Tuning a nanobody against a Paenibacillus DUF2564 protein

The starting design was a 120-residue nanobody (VHH) modelled against a largely helical surface of its target, a DUF2564 domain-containing protein from Paenibacillus. All structures and outcomes described here are computed predictions, not experimental measurements.

Target sequence: MSRYDSSLQSQNPISQAQNSVEKAHNAVKQAESHPSGQMIEQAEAAVEKAQRSIEQASLSHNQEPVQLAADMLAEDESSLHSLKPIEE

Starting design: QVQLVESGGGLVQAGGSLRLSCAASGFSVSTNLNAWYRQAPGKQRELVAAIDRDGGPQYADFVKGRFTISRGNAKNTVYLQMNSLSVEDTAVYYCATVIFIYLSRVEKYWGQGTQVTVSS

Structure prediction before any mutation:
């Protein structure tokens, strides 16, 4: 279960970045399992949203969890790039 | 190379106004989150204002209503309009940006800072 809940009082930028990275990870895994233009576009959108949430978390004083989230997202972005056609 | 250069600081009387500028090079201010921080002597550096890629501003509780962050895309510059200044606003003000580099890795860049001194 996500540590994020629907309460307005649970808005923590670092937690939001972690949740968005998890969602991007899941979307990238789905695109790997069922590659299609739509699945790849959905994964790209999730990665972009996670990048924006990491930017917000970077305003925070504690940079260690921000750097971890960014590193995790970088792995998923690399996997997503490998799904795009490359001509040789 | 990324570079941020602040200007517009100086000495101002309480109740007065200043406009800070942060000239950017090596990236476009319209594609990144940009922020202003400040650091008073003996205190930790603290967020003052930020503006996201879509132009959405946010402000620390202590400055909401008195300061306005904006950017001029044509001049590739981020601004901080500071009104109704008080002695408690005396600090070095720093411009910062967050840039995603290769494979979604993130780096934060800082300017050299500009001194704002508010006298009573």
């Amino acid at each position: 279960m996500s540590r994020y809940d629907s309460s307005l009082q649970s808005q923590n930028p670092i937690s939001q970045a972690q949740n968005s990275v998890e969602k991007a990870h899941n979307a990238v895994k789905q695109a790997e399992s069922h590659p299609s233009g739509q699945m790849i576009e959905q994964a790209e959108a999730a990665v972009e949203k996670a990048q924006r949430s990491i930017e917000q978390a970077s305003l925070s004083h504690n940079q260690e969890p921000v750097q971890l989230a960014a590193d995790m997202l970088a792995e998923d972005e690399s996997s997503l790039h490998s799904l795009k056609p490359i001509e040789e | 190379q990324v570079q941020l250069v602040e200007s517009g600081g100086g000495l101002v009387q309480a109740g007065g106004s200043l406009r800070l500028s942060c000239a950017a090079s090596g990236f476009s201010v319209s594609t990144n989150l940009n922020a202003w921080y400040r650091q008073a002597p003996g205190k930790q550096r603290e967020l003052v204002a930020a503006i996201d890629r879509d132009g959405g501003p946010q402000y620390a509780d202590f400055v909401k209503g008195r300061f306005t962050i904006s950017r001029g895309n044509a001049k590739n510059t981020v601004y901080l309009q500071m009104n109704s200044l008080s002695v408690e606003d005396t600090a070095v003000y720093y411009c910062a940006t967050v840039i995603f580099i290769y494979l979604s890795r993130v780096e934060k860049y800082w300017g050299q800072g500009t001194q704002v001194t508010v006298s009573s």

Residues are numbered sequentially along each chain, without an antibody scheme. The binder gathered Leu33 of CDR1, Ala50 of CDR2 and framework residues Tyr37 and Leu47 around target Leu59. In CDR2, Arg53 and Asp54 formed salt bridges with target Glu55 and Arg52, respectively. CDR3 laid Phe100 against target Gln51, Ile54 and Glu55, and extended to target Leu73, Ala74 and Glu77 through Ser104. Each variant was made from, and compared with, the best design so far, called the baseline. All replacements were in the binder.

Gln58Leu, in CDR2, brought a decline in predicted affinity. The glutamine had hydrogen-bonded to target Gln56, and the variant could not be placed reliably on the target. A leucine side chain cannot make that bond, which may explain the decline.

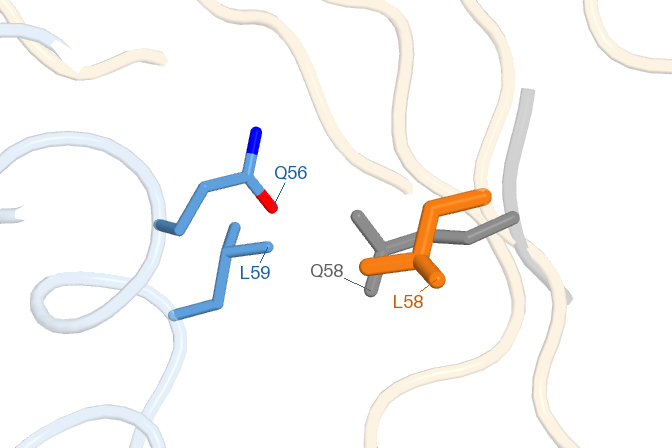
Gln58Leu near target Gln56 and Leu59, with the old side chain gray, the new one orange and target residues blue. Dashes in these pictures mark polar contacts in a single prediction; a bond that most other predictions lack is treated as absent in the text.

Ala50Gln made the binder less sticky toward the target in the prediction. Alanine had rested against target Leu59, whereas the variant had no dependable binding position. A longer, polar side chain probably fitted poorly beside that leucine.

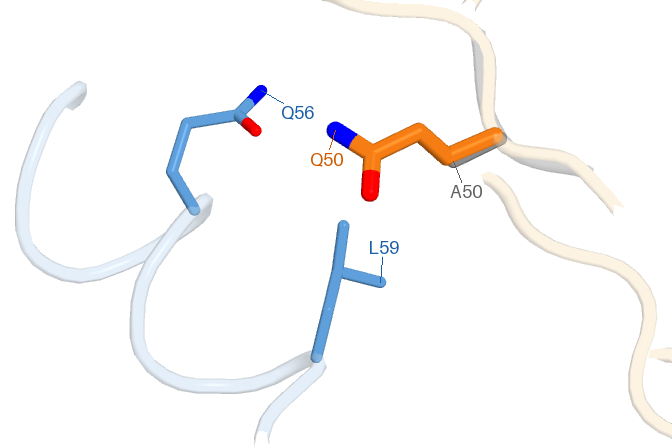
Ala50Gln near target Gln56 and Leu59, with the variant laid onto the earlier pose.

Ser104Gly + Arg105Lys, in CDR3, was computed to be a roughly neutral change and was not kept. Serine had hydrogen-bonded to target Gln51 and Glu77, while glycine only brushed the surface. Position 105 traded faint contacts with target Asp71 and Ala74 for one with Gln67. The serine's bonds seemed dispensable in this setting.

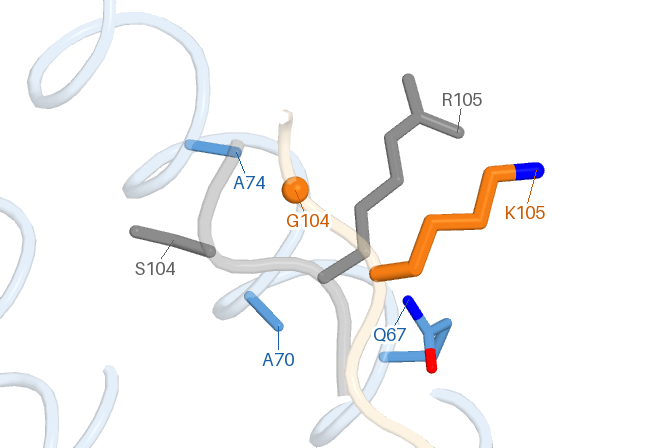
Ser104Gly + Arg105Lys near target Gln67, Ala70 and Ala74, with the old binder laid onto the new pose.

The binder bearing Gln58Tyr + Val98Asn was predicted to underperform the baseline by a wide margin. Gln58 had bonded to target Gln56, and Val98 of CDR3 had lain against target Glu55 and Ser58. No trustworthy arrangement emerged afterward. Either the bulky ring or the newly polar position 98 could have been responsible.

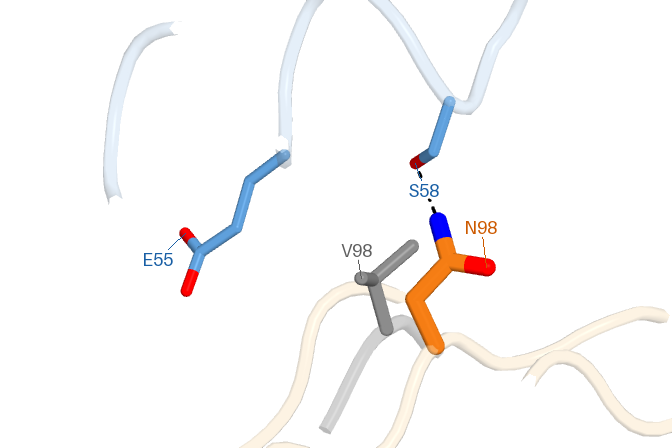
Val98Asn beside target Glu55 and Ser58.

For Ala50Arg + Arg105Gln, the modelled consequence for complex formation was a large loss. The variant's placement was uncertain. Arg105 had only grazed the target, so the likelier cause was a long, charged arginine replacing the alanine beside target Leu59, although the pair did not isolate it.

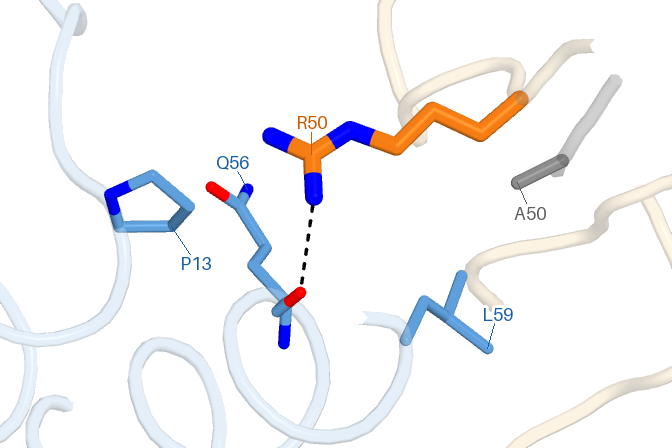
Ala50Arg with target Pro13, Gln56 and Leu59.

With Arg53Asn + Leu103Trp, predicted affinity fell below the baseline. Arg53 had paired with target Glu55 while sitting near the like charge of target Arg52, and Leu103 of CDR3 had touched target Ser78. The new complex was too uncertain to interpret, leaving both the missing salt bridge and the added bulk as possible causes.

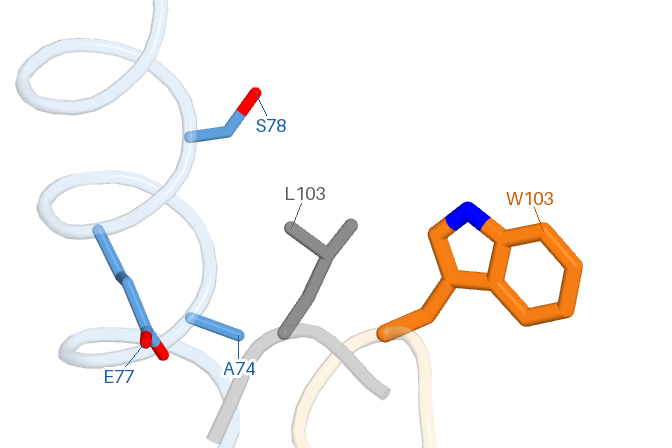
Leu103Trp near target Ala74, Glu77 and Ser78, with the variant laid onto the earlier pose.

Leu103Ile left the modelled binder about as sticky as before, and the starting design remained the baseline. Isoleucine gave up the packing against target Ser78 and skimmed Ala74 and Glu77, suggesting that the original contact was worth little.

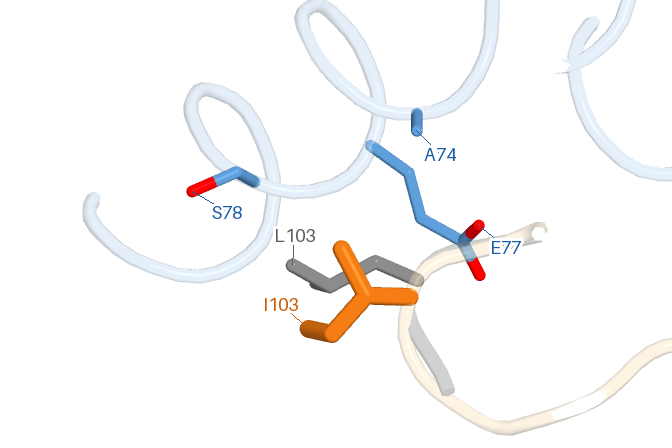
Leu103Ile beside target Ala74, Glu77 and Ser78.

Ser28Thr + Gly56Asp, in CDR1 and CDR2 respectively, was predicted to give a better binder and became the baseline. Neither position touched the target consistently before or after, so the contacts did not explain the gain.

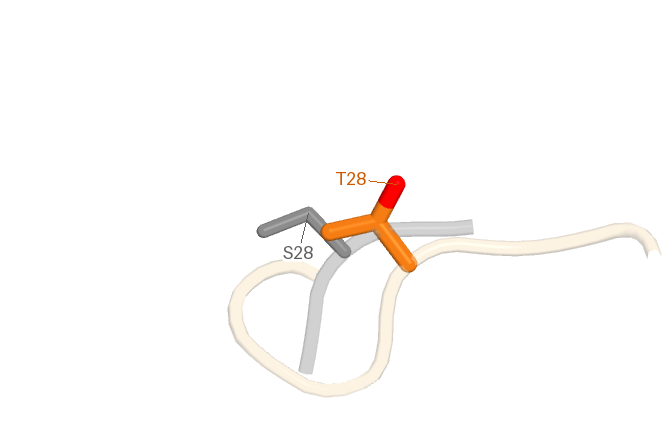
Ser28Thr, with no target residue close enough to draw.

The binder bearing Arg53Glu + Phe100Arg outperformed the baseline in the prediction, and both replacements were carried forward. Glu53 packed against target Arg52 and formed a salt bridge with it, though it now lay near the like charge of target Glu55. Arg100 retained the phenylalanine's packing with target Gln51 and Glu55, lost that with Ile54, and bridged to Glu48 and Glu55 while approaching the positive Arg52. Some packing elsewhere loosened, including that of binder Ala50 with target Leu59. Better overall charge matching plausibly outweighed these costs, but neither replacement could be credited alone.

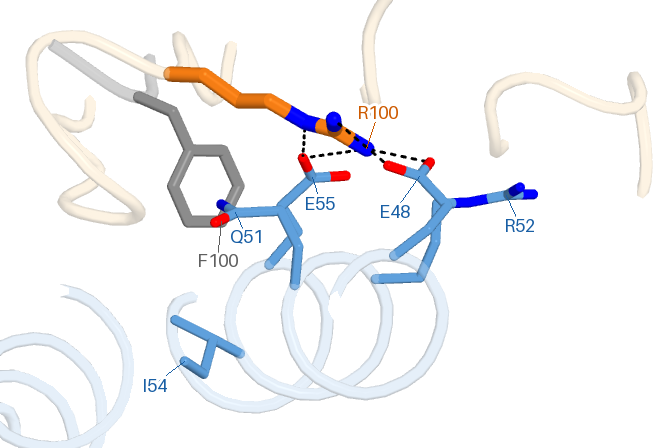
Phe100Arg among target Glu48, Gln51, Arg52, Ile54 and Glu55.

Leu33Tyr lowered predicted affinity. Tyrosine met the same target residues as leucine, namely Glu55, Gln56 and Leu59, but its neighbours shifted. Binder Ala96 and Val98 gained contact with target Leu59, while binder Leu47 lost it and Tyr37 lost its hydrogen bond to that residue's backbone. The larger ring appeared to disturb the surrounding fit.

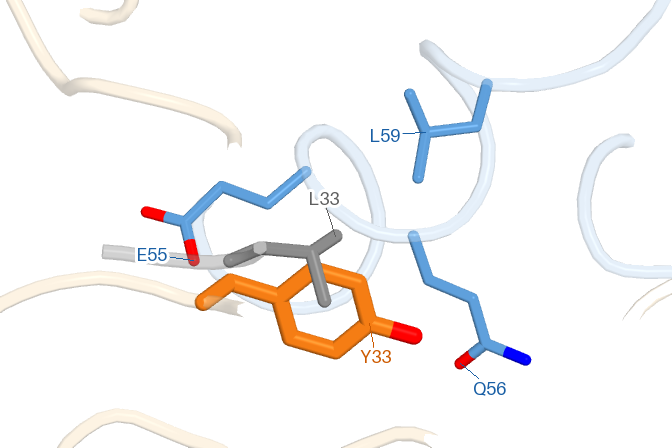
Leu33Tyr against target Glu55, Gln56 and Leu59.

Ala50Met + Glu53Gly rendered the binder far less sticky in the model. Methionine packed against target Gln56 and Leu59, where alanine had by now only grazed Leu59, but binder Gln58 lost its hydrogen bond. Glycine gave up the salt bridge and packing with target Arg52. The added packing apparently could not make up for these losses.

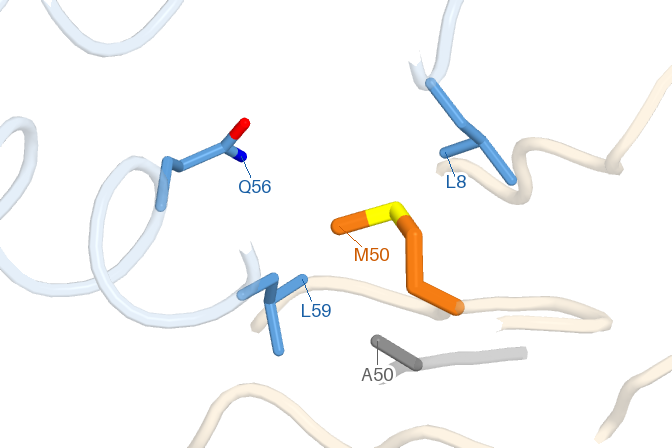
Ala50Met with target Leu8, Gln56 and Leu59.

Leu33Pro + Glu53Arg was computed to give a much worse binder. Leu33 had covered target Glu55, Gln56 and Leu59, and Glu53 had paired with target Arg52, but the variant found no convincing position. Proline may have distorted CDR1, and arginine may have been repelled by Arg52, especially with binder position 100 now positive too.

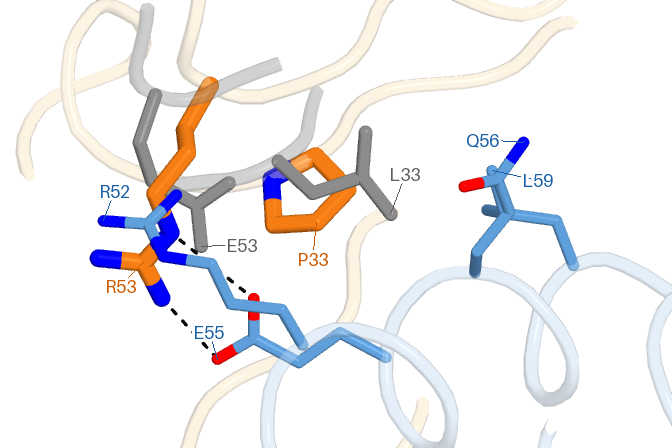
Leu33Pro + Glu53Arg near target Arg52, Glu55, Gln56 and Leu59.

The binder bearing Leu103Gly was predicted to outperform the baseline and took its place. Leucine had only skimmed target Ala70, Ala74 and Glu77, and glycine merely brushed Ala74. The main changes were nearby: binder Ser104 and Arg105 settled against target Ala70, and Arg100 switched a salt bridge from target Glu48 to Glu77, leaving Arg52 and its packing with Glu55. Removing a little-used side chain, or freeing the backbone, probably let CDR3 seat better.

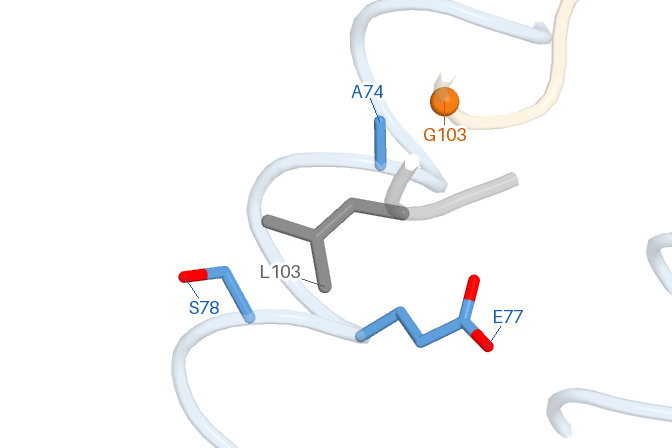
Leu103Gly beside target Ala74, Glu77 and Ser78.

Leu33Arg + Lys108Ser meant a large predicted loss for complex formation. Leu33 had packed around target Leu59, and Lys108 of CDR3 had hydrogen-bonded to the backbone of target Ser58. The variant sat differently, with Arg33 bridging to target Glu22 and Asp76 and Ser108 bonding to target Gln18. These new contacts came at the cost of the original fit, perhaps because the Leu59 patch could not accommodate a charge.

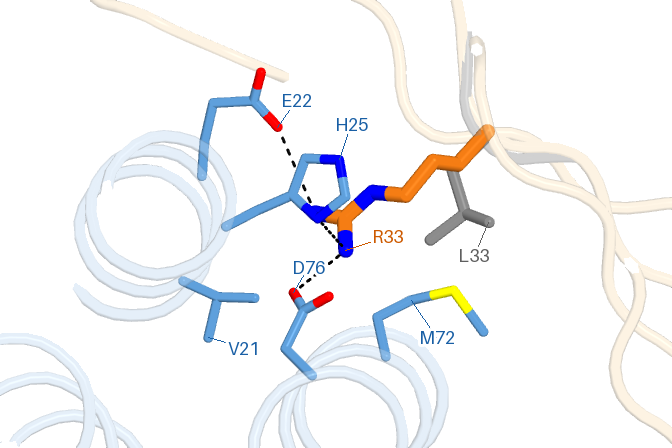
Leu33Arg near target Val21, Glu22, His25, Met72 and Asp76, with the old binder laid onto the new pose.

Ser104Ala + Arg105His produced no clear departure from the baseline's predicted affinity and was not kept. Alanine lost the side-chain hydrogen bond to target Gln51 but preserved the backbone one and packed against Ala70, Leu73 and Ala74. Histidine turned the salt bridge with target Asp71 into a hydrogen bond, while binder Arg100 returned from target Glu77 to Glu48 and Glu55. The exchanges seemed to balance.

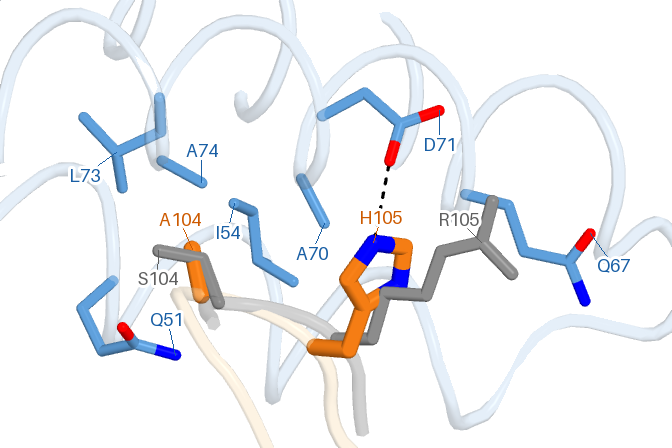
Ser104Ala + Arg105His among target Gln51, Ile54, Gln67, Ala70, Asp71, Leu73 and Ala74.

Ile99Arg, in CDR3, was predicted to leave the binder about equally sticky and was also set aside. Neither side chain had a consistent target contact, which probably explains why so different a residue was tolerated. Binder Val106 gained packing with target Glu55, to no evident benefit.

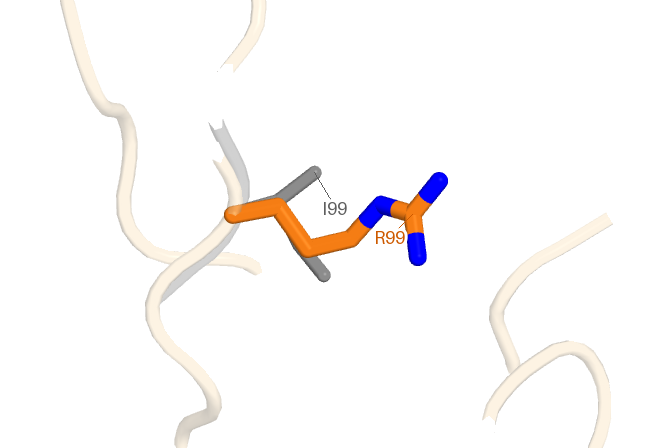
Ile99Arg, with no target residue near enough to draw.

Arg100Phe + Arg105Tyr was expected from the model to bind much worse. Phenylalanine packed against target Gln51, Ile54 and Glu55, and tyrosine against Gln67, but the salt bridges to Glu77 and Asp71 disappeared. Binder Ser104 also lost its hold on target Gln51 and Ala70. Histidine had been tolerated at 105, which points toward position 100, although tyrosine's bulk may have contributed.

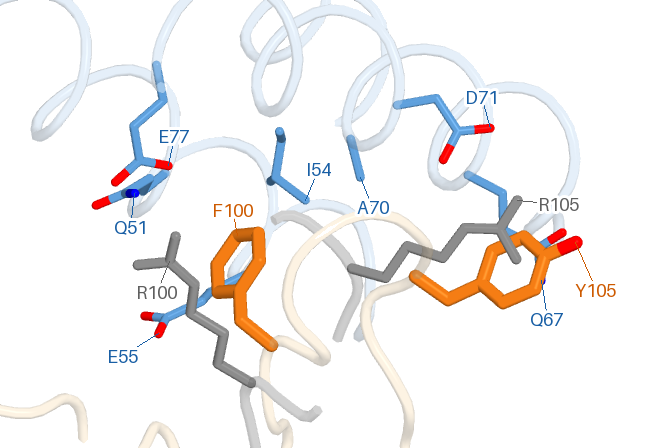
Arg100Phe + Arg105Tyr among target Gln51, Ile54, Glu55, Gln67, Ala70, Asp71 and Glu77.

The best design overall carried Ser28Thr + Arg53Glu + Gly56Asp + Phe100Arg + Leu103Gly. It was predicted to bind far better than the starting design, with a confidently modelled interface.

Final design: QVQLVESGGGLVQAGGSLRLSCAASGFTVSTNLNAWYRQAPGKQRELVAAIDEDGDPQYADFVKGRFTISRGNAKNTVYLQMNSLSVEDTAVYYCATVIRIYGSRVEKYWGQGTQVTVSS

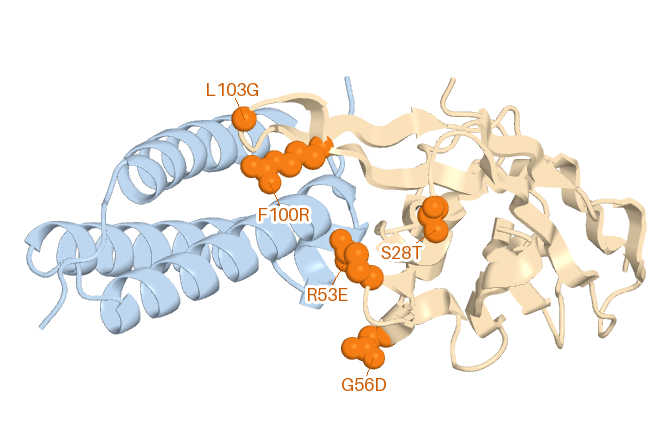
The whole final complex, with the target pale blue, the binder pale orange and side chains that differ from the start as orange spheres.

The predictions favored a close, uncrowded fit around target Leu59, supplied by binder Leu33, Tyr37 and Leu47, with a small alanine at 50 and Gln58 bonding to target Gln56. Every variant that altered position 33, 50 or 58 fared worse, so extra bulk or charge there looks best avoided, as does losing the glutamine's hydrogen bond.

Beyond that patch, the predictions favored complementary charges: acidic binder residues at 53 and 54 facing target Arg52, together with arginine rather than phenylalanine at 100, within reach of target Glu48, Glu55 or Glu77. Further along CDR3, they favored glycine at 103, accepted a small residue at 104, and were satisfied by arginine or histidine at 105, each able to bond to target Asp71. Thr28 and Asp56 were favored as a pair, for reasons the interface did not reveal.